Interviewer: What surface does this minibinder cover on its target, a PAP2 family phosphatase from Actinomycetota?

The target sequence: MPGLRETDRELYEAIGQAGSPEVDLALRRLSRAANYSRLWVGSAAVLAGLGGPTGRRAAATGMVSVGLTSAVVNQGFKRVFRRDRPLRVDEDLNRHVRMPTSTSFPSGHSASAFAFAQGVSDTMPWTGIGLRILATAVAYSRIHTGVHYPADVAVGALIGMGIGQSTADLVSKRWP

The starting binder: MKKIFLIFLSLIKKQAKYLAKLRKKKKKIDEDGDDDDDELDEEIEEAEDLLIILIIFTIVFYLLKNELNFNKKIKQ

The predicted pose of the binder on its target:
Amino acid sequence: MPGLRETDRELYEAIGQAGSPEVDLALRRLSRAANYSRLWVGSAAVLAGLGGPTGRRAAATGMVSVGLTSAVVNQGFKRVFRRDRPLRVDEDLNRHVRMPTSTSFPSGHSASAFAFAQGVSDTMPWTGIGLRILATAVAYSRIHTGVHYPADVAVGALIGMGIGQSTADLVSKRWP
Amino acid sequence: MKKIFLIFLSLIKKQAKYLAKLRKKKKKIDEDGDDDDDELDEEIEEAEDLLIILIIFTIVFYLLKNELNFNKKIKQ
Repeated sequence: MPGLRETDRELYEAIGQAGSPEVDLALRRLSRAANYSRLWVGSAAVLAGLGGPTGRRAAATGMVSVGLTSAVVNQGFKRVFRRDRPLRVDEDLNRHVRMPTSTSFPSGHSASAFAFAQGVSDTMPWTGIGLRILATAVAYSRIHTGVHYPADVAVGALIGMGIGQSTADLVSKRWP
Repeated sequence: MKKIFLIFLSLIKKQAKYLAKLRKKKKKIDEDGDDDDDELDEEIEEAEDLLIILIIFTIVFYLLKNELNFNKKIKQ
């Protein structure tokens, strides 16, 4: 019986064969746009600057969530769980982004995206739905662009959602 | 706010025109057989990144305003 690791690699390889030239470029650009959490920092600025008190609370909760998730992922999980990043099965440079030097598990982009979306969702649930759709696209782009296995992305999303909800719960108790 | 939304759209249009200009310059270099220009390639990537970021900020603003308007209607 093939193990979960083999299934994860097989799904990665199947995704590497999917797409079209237009989809490949769009996901490459989305993946780059999400570098350094700048999408989430900038989205927080939009919410805080243009969304009044509601937007400011959503932005603060989202950004605290991103910061905590980044710390847990980069200082905790990546130091304990070491996984090599995928071998690229195709030499199609149009879809690929720069390979990070850190370990593969879990995905920082995925974790940050879902942490922000979940943190915002408590205060602004409809905006949160849109951000979750965006977070899903960002997370998928990490597999499509050849830098993460699906499990890296899935676990990252779960860590981000968990921390985001915990942050939102604490904020609700302190500032009802 | 309709005015703020139009400002976002104007910024997106400006960035898209700038990116198109850079891509024309790159195509001309390639057609002439000149050496690759690493600074132009980086400028194109940065322009692409900023265009995507502006579009996403516009979407976030749209979602934000719709939610605040919806919340006002429910409370009335």

Designer: A mostly helical face, with a positive patch at Arg28, Arg29, Arg32 and Arg38, a hydrophobic stretch around Val46, Leu47 and Leu50, and an edge formed by Met124, Trp126 and Thr127. The binder's second helix makes most of the contacts. All structures and binding effects here are predicted, not measured.

Interviewer: Each mutant faces the reference, the best design so far. What do D49W and V60F do to the starting binder?

Designer: The modelled interface deteriorates sharply. Binder Asp49 normally pairs with target Arg32 and Arg38, while Val60 rests against target Ser43, Val46 and Leu47. The mutant has no reliable placement; lost charge or added bulk could be responsible.

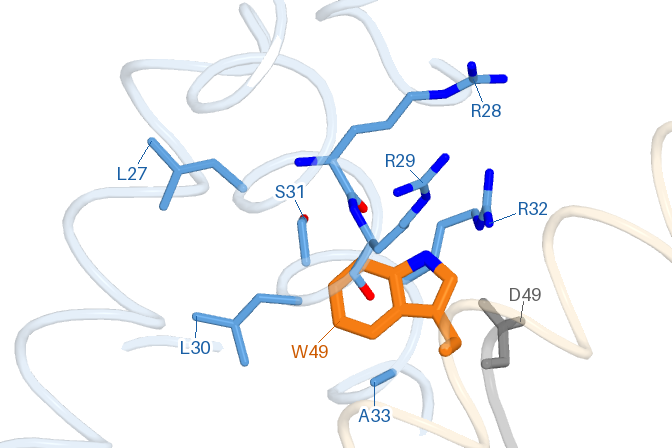
D49W overlaid on the reference pose, with the old side chain gray, the new one orange, and target residues including Arg32 blue. The close-ups each come from a single predicted structure, whose polar contacts are dashed; some don't hold up in repeat predictions, and the text doesn't count them.

Interviewer: And E45G with L63I?

Designer: Far inferior by the score, with no dependable pose. Glycine gives up salt bridges to target Arg28 and Arg32 and may loosen the helix, while isoleucine reshapes a side chain touching target Thr127 and Gly130.

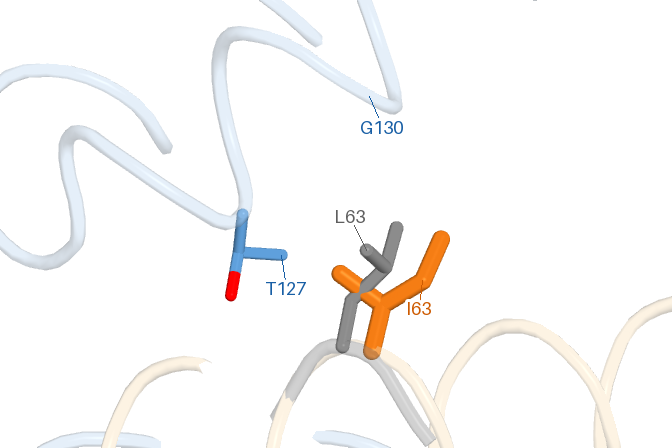
L63I overlaid on the reference pose, beside target Thr127 and Gly130.

Interviewer: What about D49W with K65V?

Designer: It underperforms badly in silico and cannot be placed with confidence. Tryptophan again removes salt bridges, but the replaced Lys65 hydrogen-bonds to the backbone of target Leu50, so either substitution may matter.

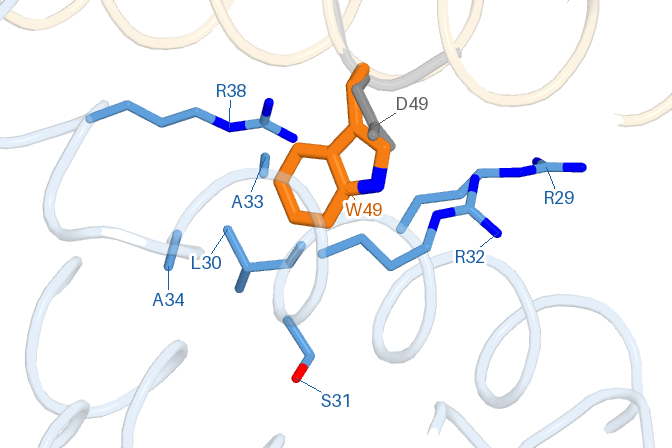
D49W overlaid on the reference pose, near target Arg32 and Arg38.

Interviewer: How do R23Y and L64M fare?

Designer: The modelled interface improves, making this the reference. Tyrosine only grazes target Arg29 but removes a positive charge beside it, plausibly easing repulsion. Flexible methionine keeps leucine's contacts with target Leu47, Leu50, Gly51 and Met124. Neither earns the credit alone.

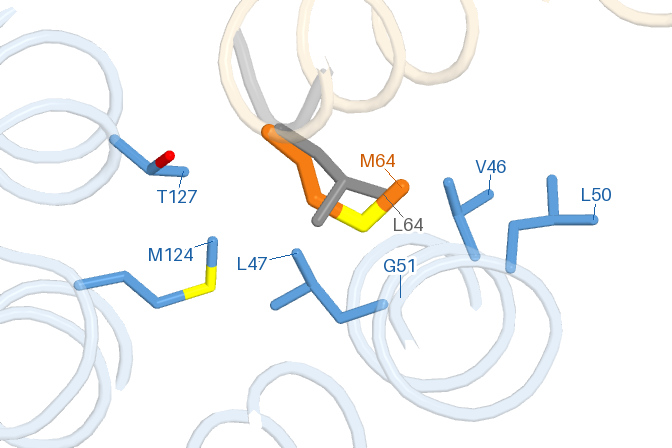
L64M among target Leu47, Leu50, Gly51 and Met124.

Interviewer: I53E and F61I?

Designer: Much inferior by the score. Position 53 trades packing against target Ala33, Arg38 and Leu39 for a salt bridge to that arginine, probably a poor exchange. Binder Ile61 still meets target Val46 and Leu50, but some packing elsewhere disappears.

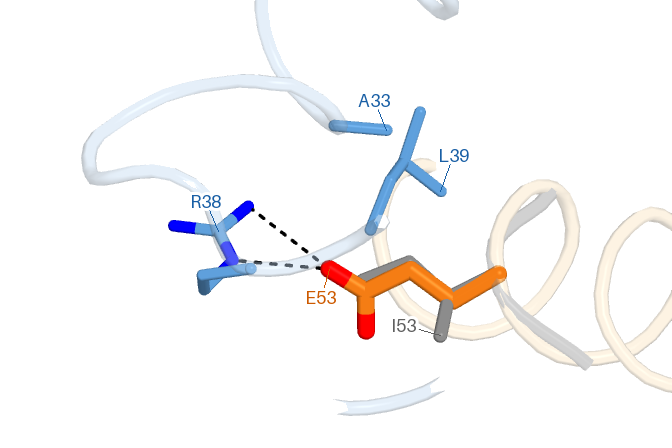
I53E beside target Ala33, Arg38 and Leu39.

Interviewer: What happens with E45Y and E48F?

Designer: The modelled interface deteriorates greatly, leaving the pose uncertain. Between them, the glutamates form salt bridges with target Arg28, Arg29 and Arg32, which neutral rings cannot reproduce.

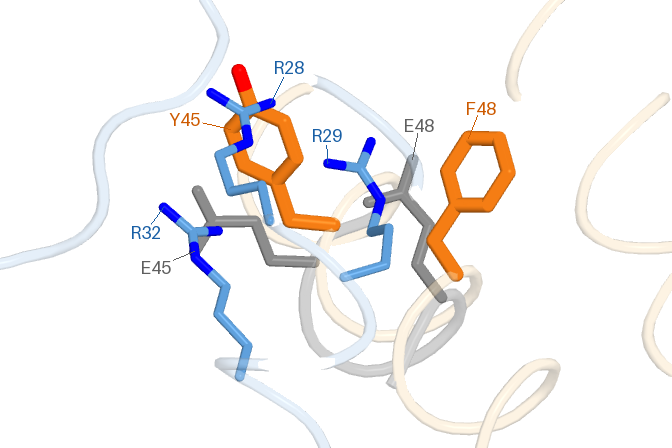
E45Y and E48F near target Arg28, Arg29 and Arg32.

Interviewer: And E45D with L68F?

Designer: It underperforms heavily in silico, without a trustworthy pose. The shorter aspartate may struggle to reach target Arg28, or phenylalanine may crowd leucine's place against target Gly51, Thr54 and Met124.

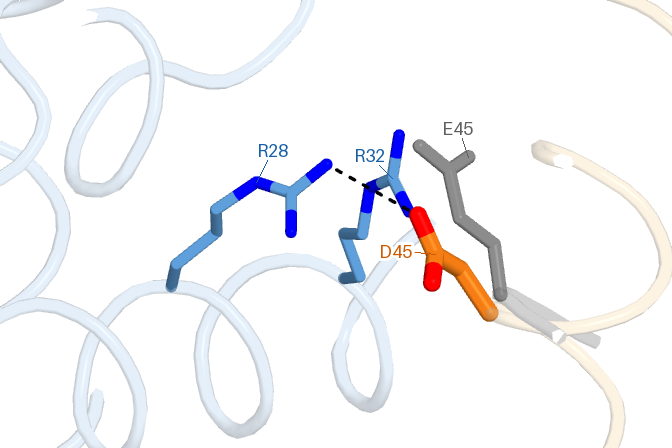
E45D near target Arg28 and Arg32.

Interviewer: D49S with F57Y?

Designer: About level by the score, so the reference stays. Serine loses aspartate's salt bridges but hydrogen-bonds to the backbone of target Arg29, as tyrosine does to that of target Arg38. Binder Glu42 now pairs with target Arg32, and binder Glu46 with target Arg32 and Arg38, perhaps compensating.

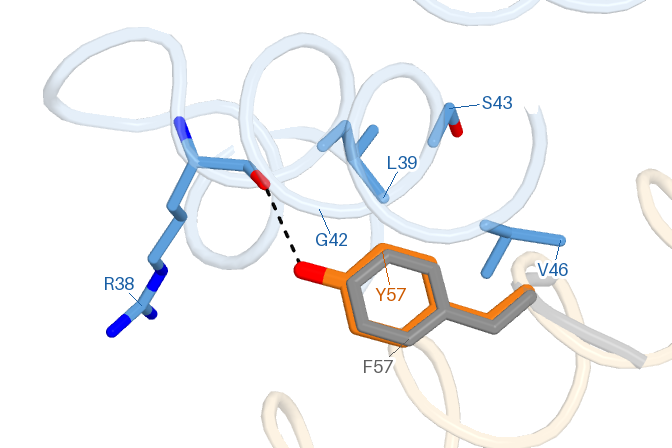
F57Y beside target Arg38, Gly42, Ser43 and Val46.

Interviewer: How about I56K and L68M?

Designer: Far inferior by the score, with no credible placement. Lysine puts a charge where isoleucine lies against target Leu39 and Leu134, a likely penalty, though methionine could also disturb packing near target Thr54.

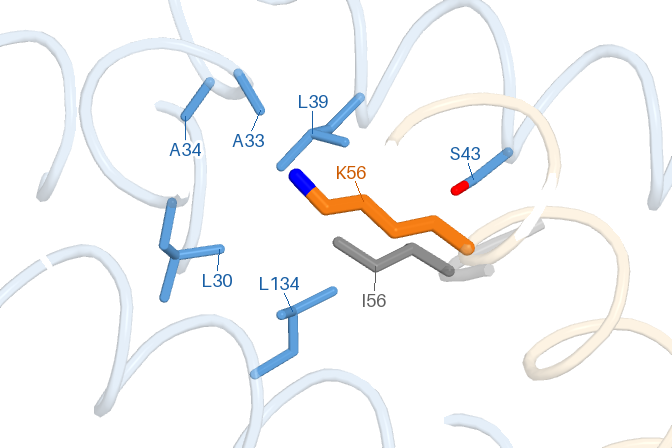
I56K overlaid on the reference pose, near target Leu39 and Leu134.

Interviewer: F57L with V60L?

Designer: This mutant outperforms the reference in silico and replaces it. Binder Leu57 keeps the ring's contacts with target Gly42, Ser43 and Val46, while the longer Leu60 reaches target Val46 and Leu131. Redistributing hydrophobic bulk may give a closer fit.

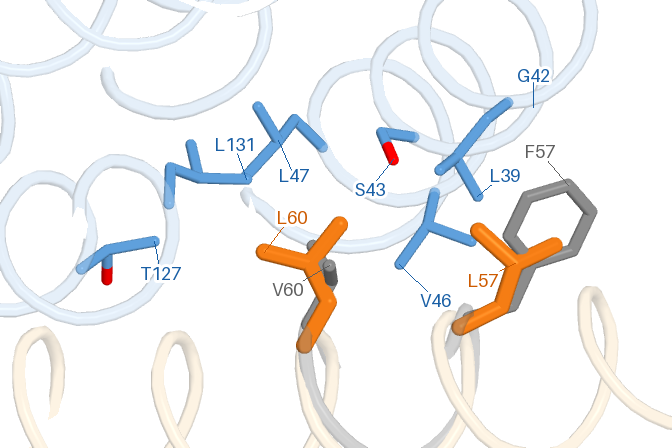
F57L and V60L against target Gly42, Ser43, Val46 and Leu131.

Interviewer: What do D49E and M64I do?

Designer: The modelled interface deteriorates steeply. Glutamate retains the salt bridges but stops packing against target Arg38. Isoleucine, branched near the backbone, gains target Val46 but loses Leu50 and Gly51. Shape seems to matter even when chemistry is conserved.

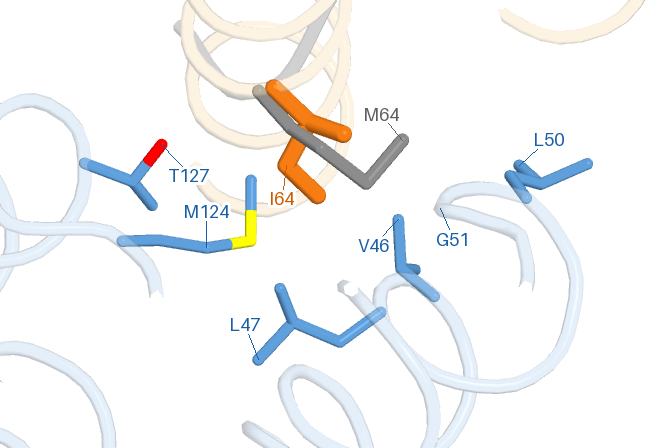
M64I among target Val46, Leu47, Leu50 and Met124.

Interviewer: And F61I with E67F?

Designer: It underperforms severely in silico, and its pose is unresolved. Binder Glu67 hydrogen-bonds to the backbone of target Trp126 and Thr127 and to that threonine's side chain, which a phenyl ring cannot do. Isoleucine also reduces the bulk against target Val46 and Leu50.

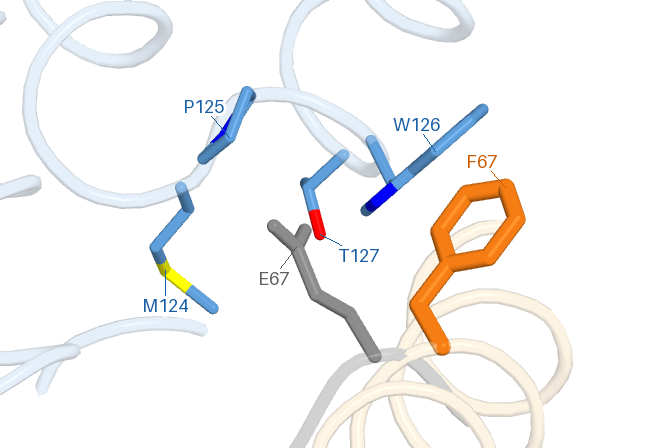
E67F beside target Met124, Trp126 and Thr127.

Interviewer: E48Y with E67F?

Designer: Greatly inferior by the score, again without a reliable pose. Salt bridges to target Arg29 and Arg32 are forfeited along with those hydrogen bonds, possibly loosening both ends of the interface.

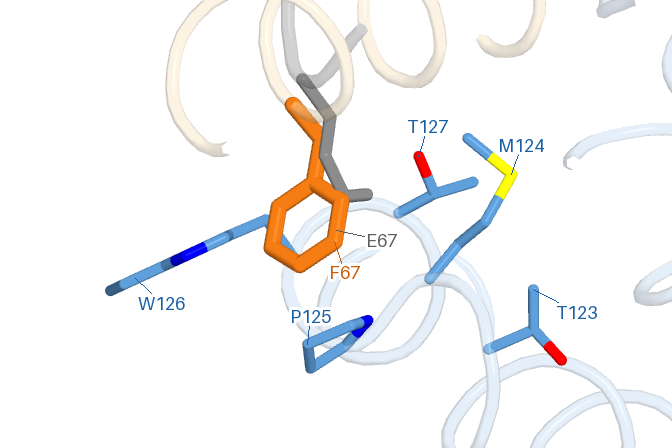
E67F overlaid on the reference pose, near target Trp126 and Thr127.

Interviewer: What about E67N and L68M?

Designer: The modelled interface deteriorates markedly. Asparagine keeps the backbone hydrogen bonds but misses the side chain of target Thr127. Methionine loses target Thr54 and only brushes Gly51 and Met124. Either loss could account for it.

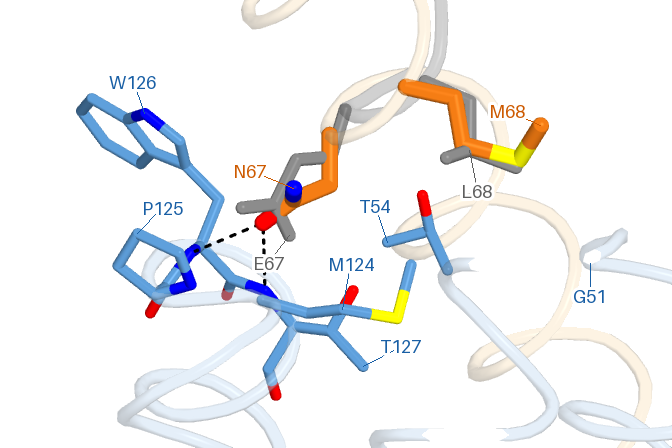
E67N and L68M near target Gly51, Thr54, Met124 and Thr127.

Interviewer: K3E and K17E?

Designer: Essentially unchanged in silico, so neither is kept. Neither position has a lasting target contact before or after, although a hydrogen bond from binder Tyr23 to target Arg29 is lost.

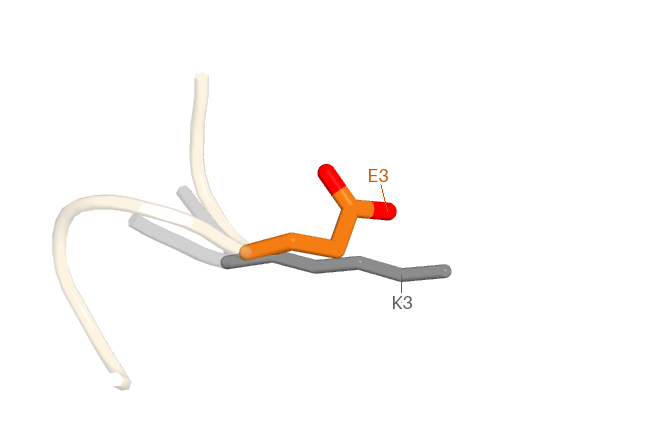
K3E, with no target residue close enough to draw.

Interviewer: How do F61W and M64K fare?

Designer: They underperform by a wide margin in silico, with no settled placement. Lysine brings charge to methionine's site among target Leu47, Leu50 and Met124, and tryptophan may be too large against target Val46 and Leu50.

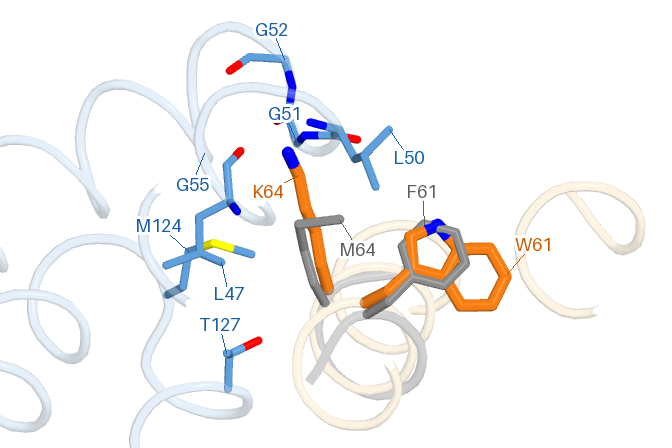
M64K and F61W overlaid on the reference pose, near target Leu47, Leu50 and Met124.

Interviewer: D49W with E67S?

Designer: Far inferior by the score, and the pose is doubtful. Tryptophan cannot form salt bridges with target Arg32 and Arg38, and serine is probably too short for glutamate's bonds to target Trp126 and Thr127.

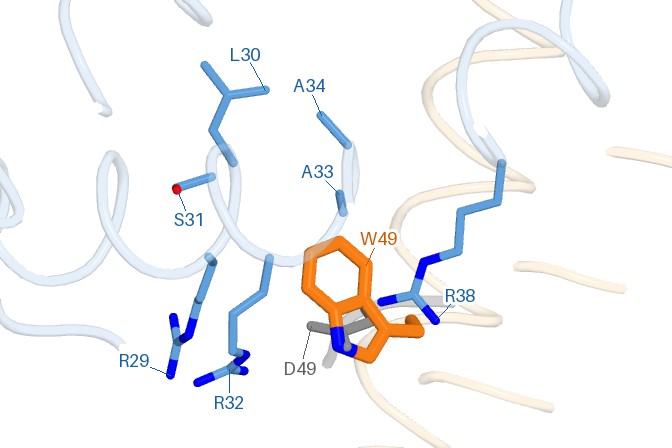
D49W overlaid on the reference pose, beside target Arg32, Ala33 and Arg38.

Interviewer: And M1Q with D41N?

Designer: It is superior by the score and becomes the reference. Neither position steadily touches the target before or after, so the contacts do not explain the gain.

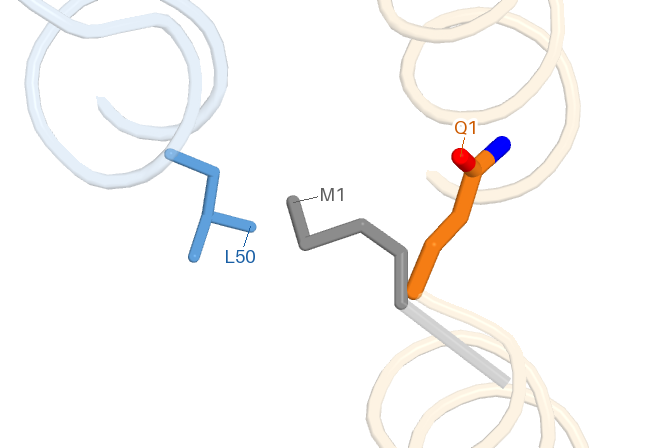
M1Q with target Leu50.

Interviewer: Which design is best overall?

Designer: That one, carrying M1Q, R23Y, D41N, F57L, V60L and L64M. It far outperforms the start in silico, and its interface is confidently predicted.

Its sequence: QKKIFLIFLSLIKKQAKYLAKLYKKKKKIDEDGDDDDDELNEEIEEAEDLLIILIILTILFYLMKNELNFNKKIKQ

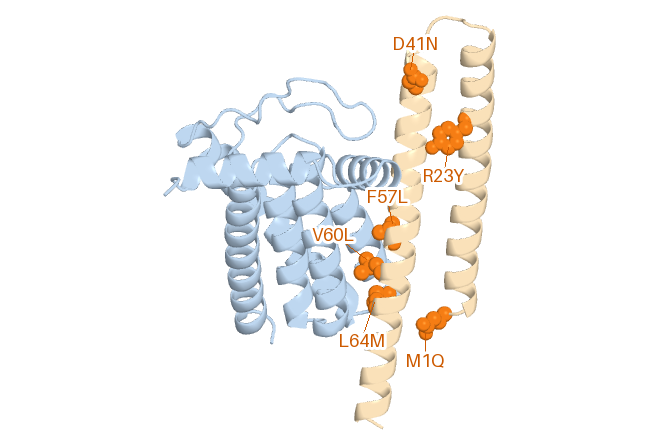
The final complex, target pale blue and binder pale orange, with side chains that differ from the start as orange spheres.

Interviewer: So what does this target want from a binder?

Designer: The predictions favor a helix with a hydrophobic middle and polar anchors at either end. Binder Glu45, Glu48 and Asp49 meet the target's arginines, with a neutral residue at nearby position 23. At the other end, binder Glu67 hydrogen-bonds to target Trp126 and Thr127, and binder Leu68 packs alongside. Between them, the binder's Ile52, Ile53, Ile56, Leu57, Leu60, Phe61 and Met64 supply nonpolar packing.

Because the substitutions come in pairs, individual preferences remain inferences. Still, the predictions argue against charge at binder positions 53, 56 and 64, aromatic rings in place of the anchoring acids, and assuming that a similar side chain will fit equally well. Replacing Asp49 with serine looks tolerable alongside F57Y, where neighboring acids take over its salt bridges.